Fitting a helical minibinder to a YtkA-like domain

A binder to the YtkA-like domain-containing protein of Paenibacillus faces two kinds of chemistry. The target has a helix rich in leucine and isoleucine, while its strands and loops mix acids, lysines and histidines with methionine and valine. Covering such a site means burying nonpolar surface without depriving polar groups of partners.

Target sequence: MLNSRKLNVLLSLIIAATVSGCSGGKGDNNHMHAESNMSMEPIKVELSWSPLQVAAGQKVVFEALVTQDGQPVDDAKEVLFEVVNKNDKGQKLEFAGESSGDGIYKAEGTMEADGEFTVTSHVTARTQHSMPSKKLVVQP

Starting binder, 66 residues in three helices: SPLTAAEYFNLLQQFIIQNGLMSEEELDAFYRRMREIWREYLAAGDDEGLPERMRRILEAVKAAAQ

Co-folded model of the target and the binder:
Amino acid sequence: MLNSRKLNVLLSLIIAATVSGCSGGKGDNNHMHAESNMSMEPIKVELSWSPLQVAAGQKVVFEALVTQDGQPVDDAKEVLFEVVNKNDKGQKLEFAGESSGDGIYKAEGTMEADGEFTVTSHVTARTQHSMPSKKLVVQP
Amino acid sequence: SPLTAAEYFNLLQQFIIQNGLMSEEELDAFYRRMREIWREYLAAGDDEGLPERMRRILEAVKAAAQ
Repeated sequence: MLNSRKLNVLLSLIIAATVSGCSGGKGDNNHMHAESNMSMEPIKVELSWSPLQVAAGQKVVFEALVTQDGQPVDDAKEVLFEVVNKNDKGQKLEFAGESSGDGIYKAEGTMEADGEFTVTSHVTARTQHSMPSKKLVVQP
Repeated sequence: SPLTAAEYFNLLQQFIIQNGLMSEEELDAFYRRMREIWREYLAAGDDEGLPERMRRILEAVKAAAQ
């Protein structure tokens, strides 16, 4: 009775959350017996790339280090690097990260245009999601 | 509040998980929708608006769970 409606309410609230003021509604856990993971530690994602100084036309290796409680996480469901030009928002690139062990995920990309970019790593792992961002400056 | 968008998002997902508000499949849909919101703000150049959007979502979900 409530599960389908609860999901629809939550998803609708996410879509409508730019509207001020929201009250009412509820979630009700009438049957929940998760595998004792209810207080899981947050995953941590450290975004980096090499080389640190990037010029237009260069290859860049983007890296996400994924850990939980200090331990590497090698079974991320998805790692996606999104690179968006801050001065031309229609210019964006996406690269799928692949595991290289020890919690490390990598993707290679070529930065063809110079400028200022925001790099975001979207990581889904251990039922959680993390989206850290950093600025990347590409020299002409 | 000076929290980043990522910090608000983490509070939101922890609230959902700890209160058992979504199954694993529902969480997948939620994360896909969060990715779309992230892209919309970054594509529109509204980086400074994203923390406020995430804060509003967090408060709406908390209110709905009451």

All structures and all gains or losses in binding described here come from computation, with no measurement to confirm them. Each mutant is built on, and compared with, the best design so far, called the reference. Swaps always refer to the binder.

1. L21→A/Q66→N gives a far poorer predicted binder. L21, in the loop after helix 1, only grazes target L10, and the terminal Q66 has no lasting contact. The mutant cannot be placed on the target with confidence. So little direct contact hardly explains this, although the leucine may help support the binder's own fold. The starting design remains the reference.

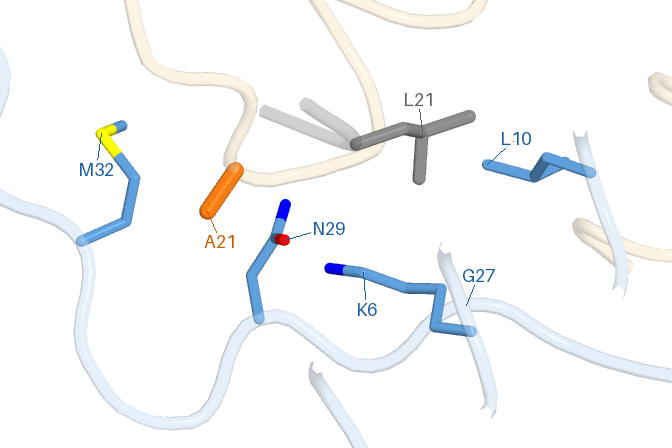
L21→A laid onto the reference pose near target L10, N29 and M32, with the old side chain gray, the new one orange and target residues blue. Throughout, dashed lines are the polar contacts of just the one model drawn; the discussion ignores those that don't recur across predictions.

2. Q13→N/Q66→D ranks far worse. In helix 1, Q13 lies against target Q128 and hydrogen-bonds to the backbone of target H129, whereas Q66 has no regular partner. No reliable binding mode emerges for the mutant. Asparagine keeps the amide but is one methylene shorter, so it may fall short of that backbone; the added terminal charge could also matter.

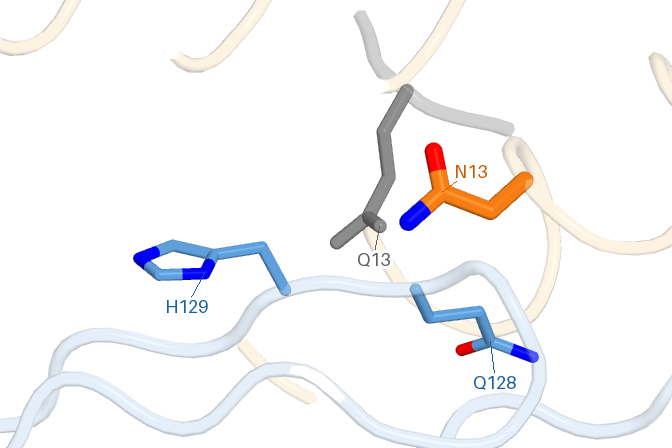
Q13→N laid onto the reference pose beside target Q128 and H129.

3. With P2→G/R35→D, the modelled interface improves greatly. Position 2, near the amino terminus, makes no stable contact before or after. In helix 2, R35 forms a salt bridge with target E78 and rests on target H122. The binder repositions, and D35 packs against and hydrogen-bonds to both H122 and H129 of the target. A compact carboxylate can accept hydrogen bonds from two imidazoles, which makes D35 the likelier source of the gain, though it is not tested alone. Both swaps enter the reference.

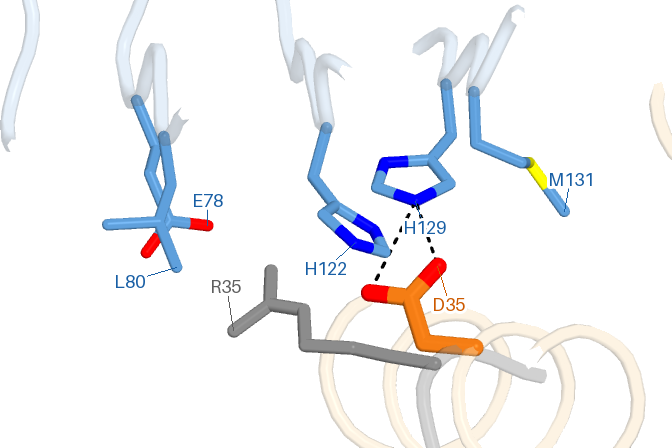
R35→D among target E78, H122, H129 and M131.

4. N10→H/A43→V ranks about level with the reference. N10, in helix 1, brushes target H129, while the histidine packs on target P42. In helix 2, A43 touches target K89 and makes a backbone hydrogen bond to it; valine loses that bond but touches both K89 and target V84. As the pose moves, binder Q13 trades packing on target Q128 for H129, and binder I17 meets target T127. Gains and losses may cancel, and neither swap is kept.

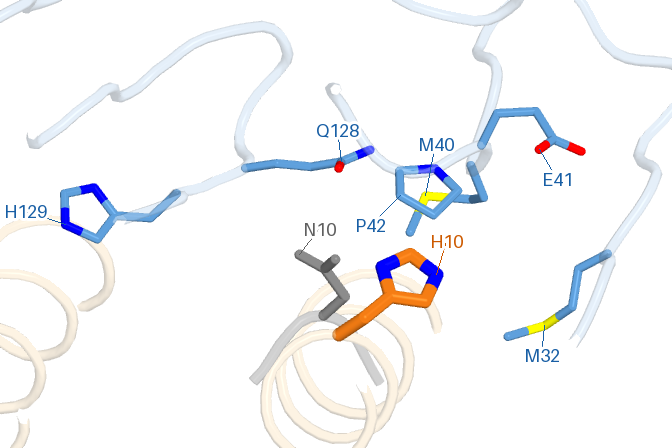
N10→H near target M40, P42, Q128 and H129.

5. The modelled interface deteriorates sharply with M22→L/A60→G. Neither M22, in the loop before helix 2, nor A60, in helix 3, holds a steady contact in the reference. In the altered pose, L22 lies on target L7 and G60 skims target L13, so lost contacts do not explain the result. Glycine tends to destabilize helices, which is one possible cause.

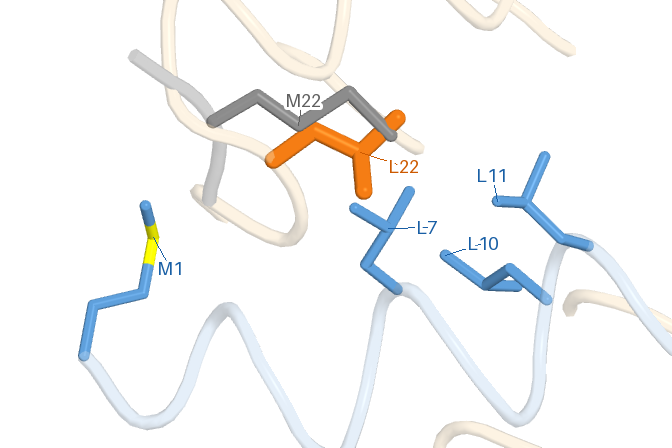
M22→L beside target L7, L10 and L11.

6. R33→E/R56→H is a much poorer predicted binder. R33, in helix 2, lightly touches target I15, and R56, in helix 3, grazes target A17, C22 and G24. After the binder shifts, E33 just reaches target L10 and H56 has no lasting partner. New contacts appear, from binder Q18 to target M40, binder F30 to target L10, and a salt bridge from binder E36 to target K6, but they do not compensate. Glutamate may suit the nonpolar helix less well than arginine, with its longer hydrocarbon stem.

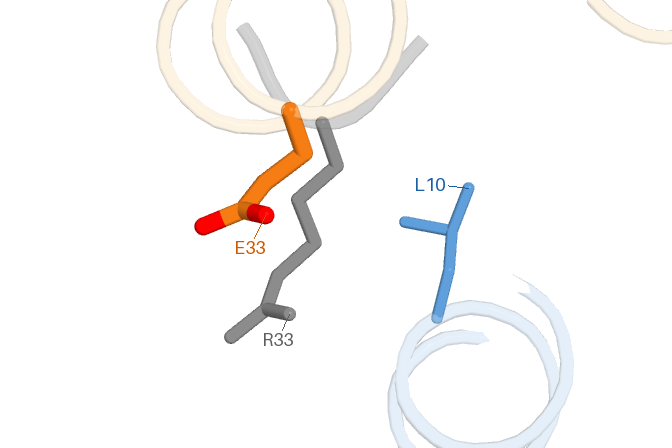
R33→E near target L10, with the reference binder laid onto the mutant's pose.

7. A43→V/R56→H is a better predicted binder. Valine again exchanges the backbone hydrogen bond to target K89 for packing on both V84 and K89, and H56 again gives up the arginine's faint contacts. The pose adjusts, bringing binder Q18 onto target M40 and letting binder W38 hydrogen-bond to the backbone of target M131. A branched nonpolar group plausibly fits between a valine and a lysine stem, but each swap has appeared in a mutant that brought no gain, so the credit belongs to the pair. The result also casts suspicion on R33→E in mutant 6. Both swaps join the reference.

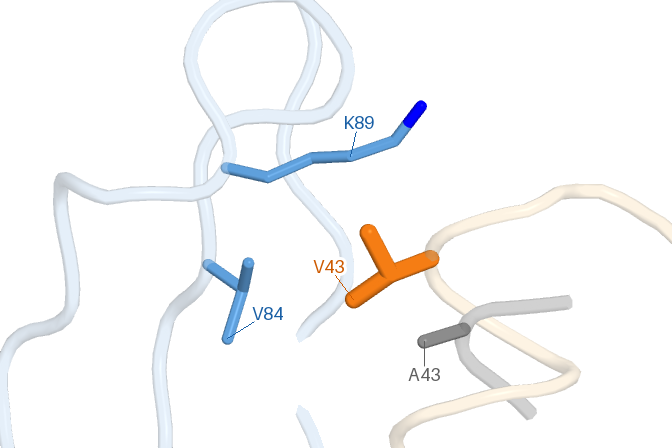
A43→V next to target V84 and K89.

8. L27→A/R39→L ranks far worse. Both positions are in helix 2, where L27 makes only glancing contact with target T127. R39 packs on target E82 and forms a salt bridge with it, despite the like charge of target K92 nearby. The mutant has no dependable pose. Leucine cannot pair with the acid, and shrinking L27 may loosen the binder's own packing; the two effects cannot be separated.

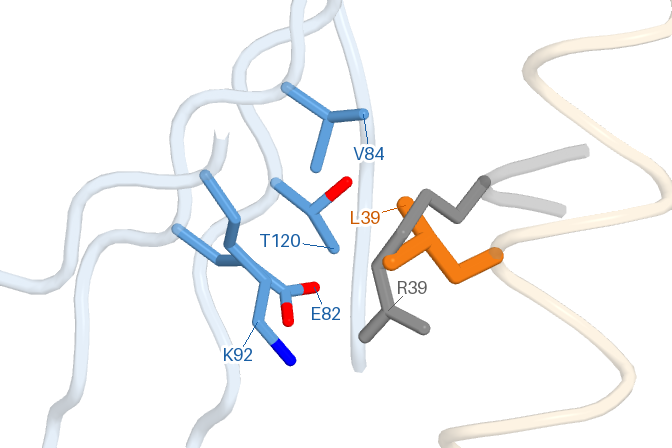
R39→L with target E82, V84, K92 and T120.

9. Under S23→N/Y31→F, the modelled interface deteriorates. The loop residue S23 brushes target N30, a contact that asparagine does not keep. Y31, in helix 2, lies on target Q128 and H129 and hydrogen-bonds to the backbone of target T127. In a shifted pose, phenylalanine packs on all three but has no hydroxyl to make the bond. That missing bond is the most evident explanation, though N23 may contribute.

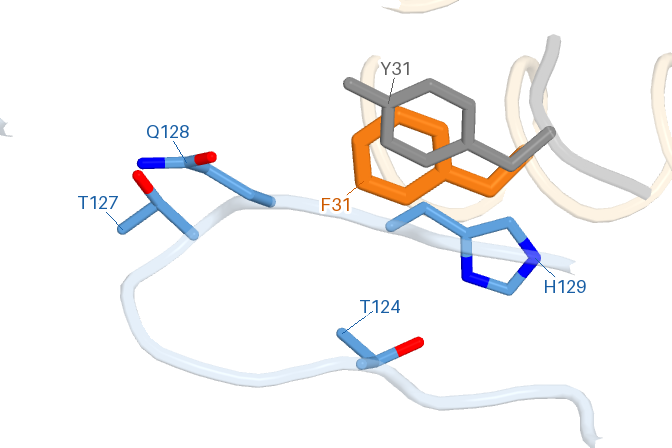
Y31→F against target T127, Q128 and H129.

10. M22→T/E26→H yields a far poorer predicted binder. In the present reference, the loop residue M22 packs on target L11, and E26, in helix 2, skims target N8. The mutant finds no convincing placement. Short, polar threonine may cover a leucine poorly. However, mutant 5 fares badly with nonpolar leucine here, so polarity is unlikely to be the whole story, and both mutants carry a second swap.

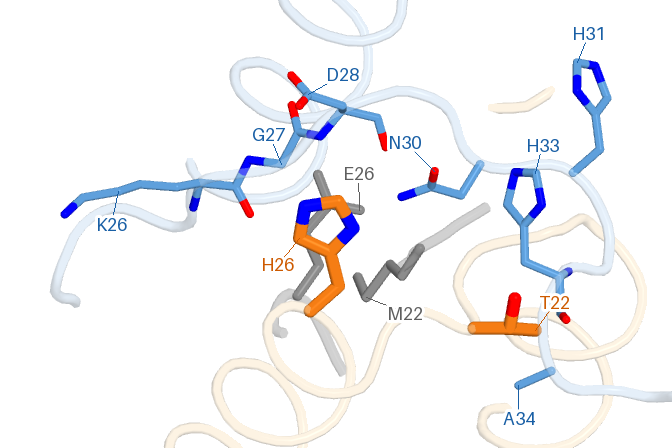
E26→H and M22→T laid onto the reference pose near target K26, D28, N30 and H31.

11. V43→K/A60→V ranks far below the reference. K43 keeps contact with target K89 and restores the backbone hydrogen bond, but leaves target V84. V60 reaches target S12, where alanine had no partner. The binder moves, losing the contact of its Q18 with target M40 and the bond from its W38 to target M131. A lysine beside another lysine may be unfavorable, and a β-branched residue may disturb helix 3.

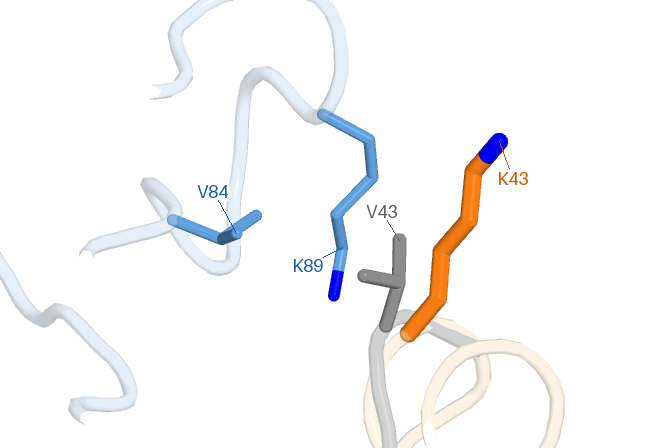
V43→K beside target V84 and K89.

12. The modelled interface deteriorates severely with W38→R/A60→I. W38, in helix 2, both covers target M131 and hydrogen-bonds to its backbone, while A60 has no steady contact. No trustworthy pose is found for the mutant. Arginine can donate hydrogen bonds, but it lacks the broad aromatic face that suits methionine. Every replacement of A60 has also accompanied a large decline, so the tryptophan cannot be singled out.

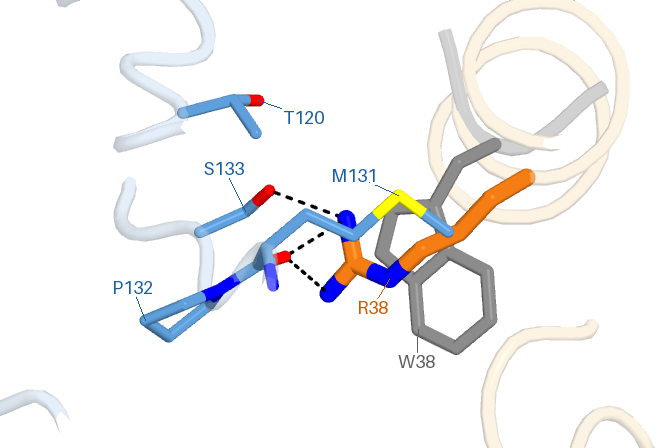
W38→R near target T120, M131, P132 and S133.

13. R33→T/R39→D is a poorer predicted binder. R33 now packs on target I15, whereas threonine only grazes target L11. D39 replaces the salt bridge to target E82 with a like-charge encounter. In the displaced pose, binder Q18 moves from target M40 to S39, and the hydrogen bonds from binder Q14 to target Q128 and binder W38 to target M131 disappear. Repulsion is a reasonable cause. Yet the decline is milder than in mutant 8, suggesting that more than the lost salt bridge is involved there.

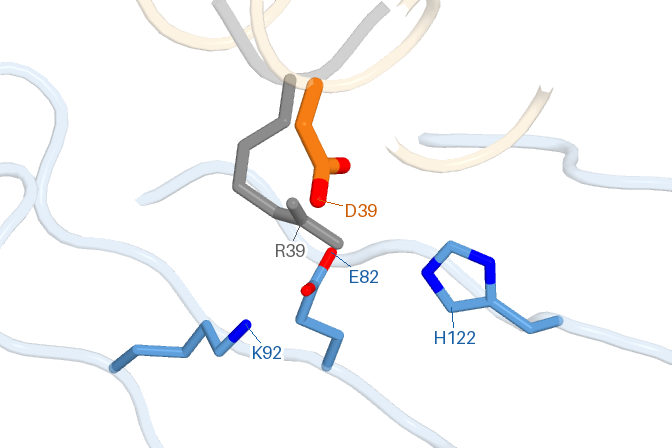
R39→D with target E82, K92 and H122.

14. Y31→D/R53→A ranks far worse. The swaps remove the ring that lies on target Q128 and H129, the hydroxyl that bonds to target T127, and the helix 3 arginine that rests on target T18. The mutant's placement is uncertain. Set beside the smaller decline with phenylalanine, this suggests that the ring matters as well as the hydroxyl, although R53→A may share the responsibility.

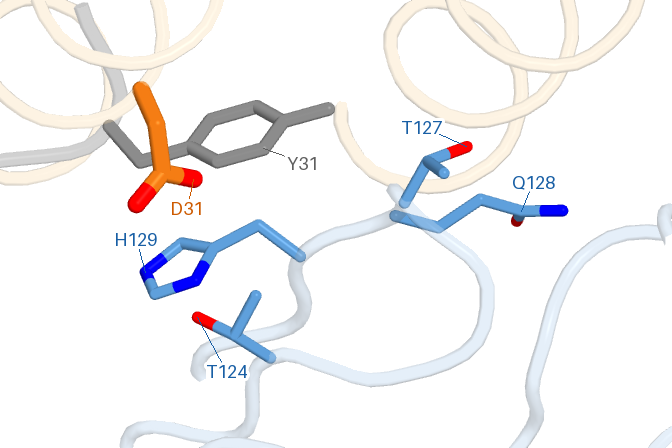
Y31→D laid onto the reference pose by target T127, Q128 and H129.

15. With I17→V/E24→D, the modelled interface deteriorates markedly. I17, in helix 1, packs on target M40, while valine merely brushes target T127. E24, in helix 2, forms a salt bridge with target K77, but aspartate holds no steady contact. The pose changes, and binder Q14 and W38 lose their hydrogen bonds to the target. Each swap preserves chemical character while removing one carbon, so reach appears to matter at one or both positions.

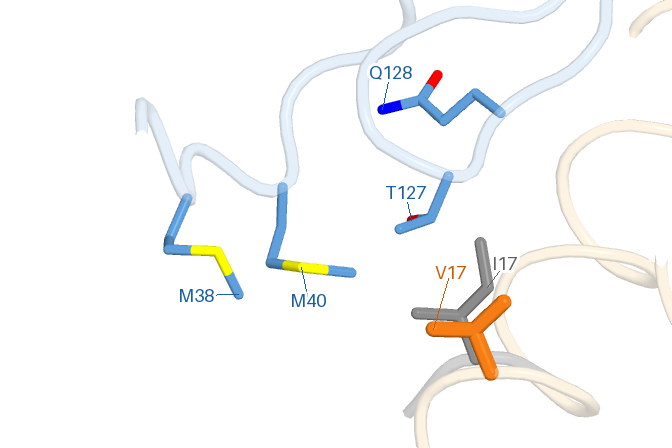
I17→V near target M38, M40, T127 and Q128.

16. N10→R/A64→T makes a far poorer predicted binder. N10 lightly touches target P42 and H129, and arginine packs on P42. Near the end of helix 3, A64 sits against target L10, a contact that threonine loses. The binder shifts and again forfeits the hydrogen bonds of its Q14 and W38. Histidine also reaches P42 in mutant 4 without a net penalty, so that contact is probably not at fault; arginine's charge or the polar threonine may be.

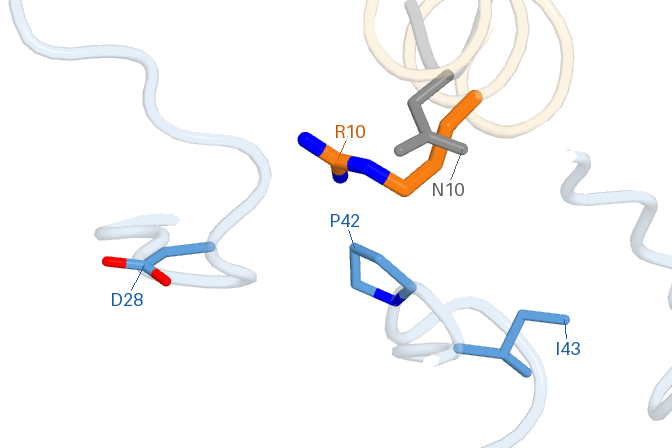
N10→R near target D28, P42 and I43, with the reference binder laid onto the mutant's pose.

The best design is mutant 7, which carries P2→G/R35→D/A43→V/R56→H. It ranks far better than the starting binder, and its interface is predicted with confidence.

Final sequence: SGLTAAEYFNLLQQFIIQNGLMSEEELDAFYRRMDEIWREYLVAGDDEGLPERMRHILEAVKAAAQ

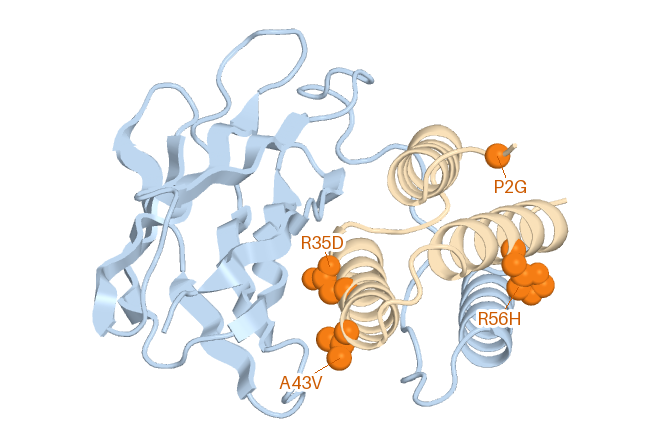
The final complex, with the target pale blue, the binder pale orange and the side chains that differ from the start shown as orange spheres.

The predictions favor a binder that anchors helix 2 along the target's strands and adjoining loops. They favor a short acid at binder position 35, between target H122 and H129, flanked by aromatic hydrogen-bond donors: Y31 for target T127 to H129, and W38 for target M131. Binder R39 complements target E82, binder E24 and D28 complement target K77, and V43, in the company of H56, suits target V84 and K89.

From helix 1, the favored design offers Q13 and Q14 to hydrogen-bond with the target's H129 backbone and Q128, F9 to pack on target H129 and M131, and I17 and Q18 to cover target M40. The target's helix is met by nonpolar side chains or arginine stems, with binder M22 on L11, R33 on I15, R53 on T18 and A64 on L10.

The predictions discourage shortening binder residues 13, 17 and 24, removing the aromatic rings at 31 and 38, and placing like charges opposite target E82 or K89. They also favor keeping binder M22 and A60. Because every mutant combines two swaps, these preferences for single positions remain inferences.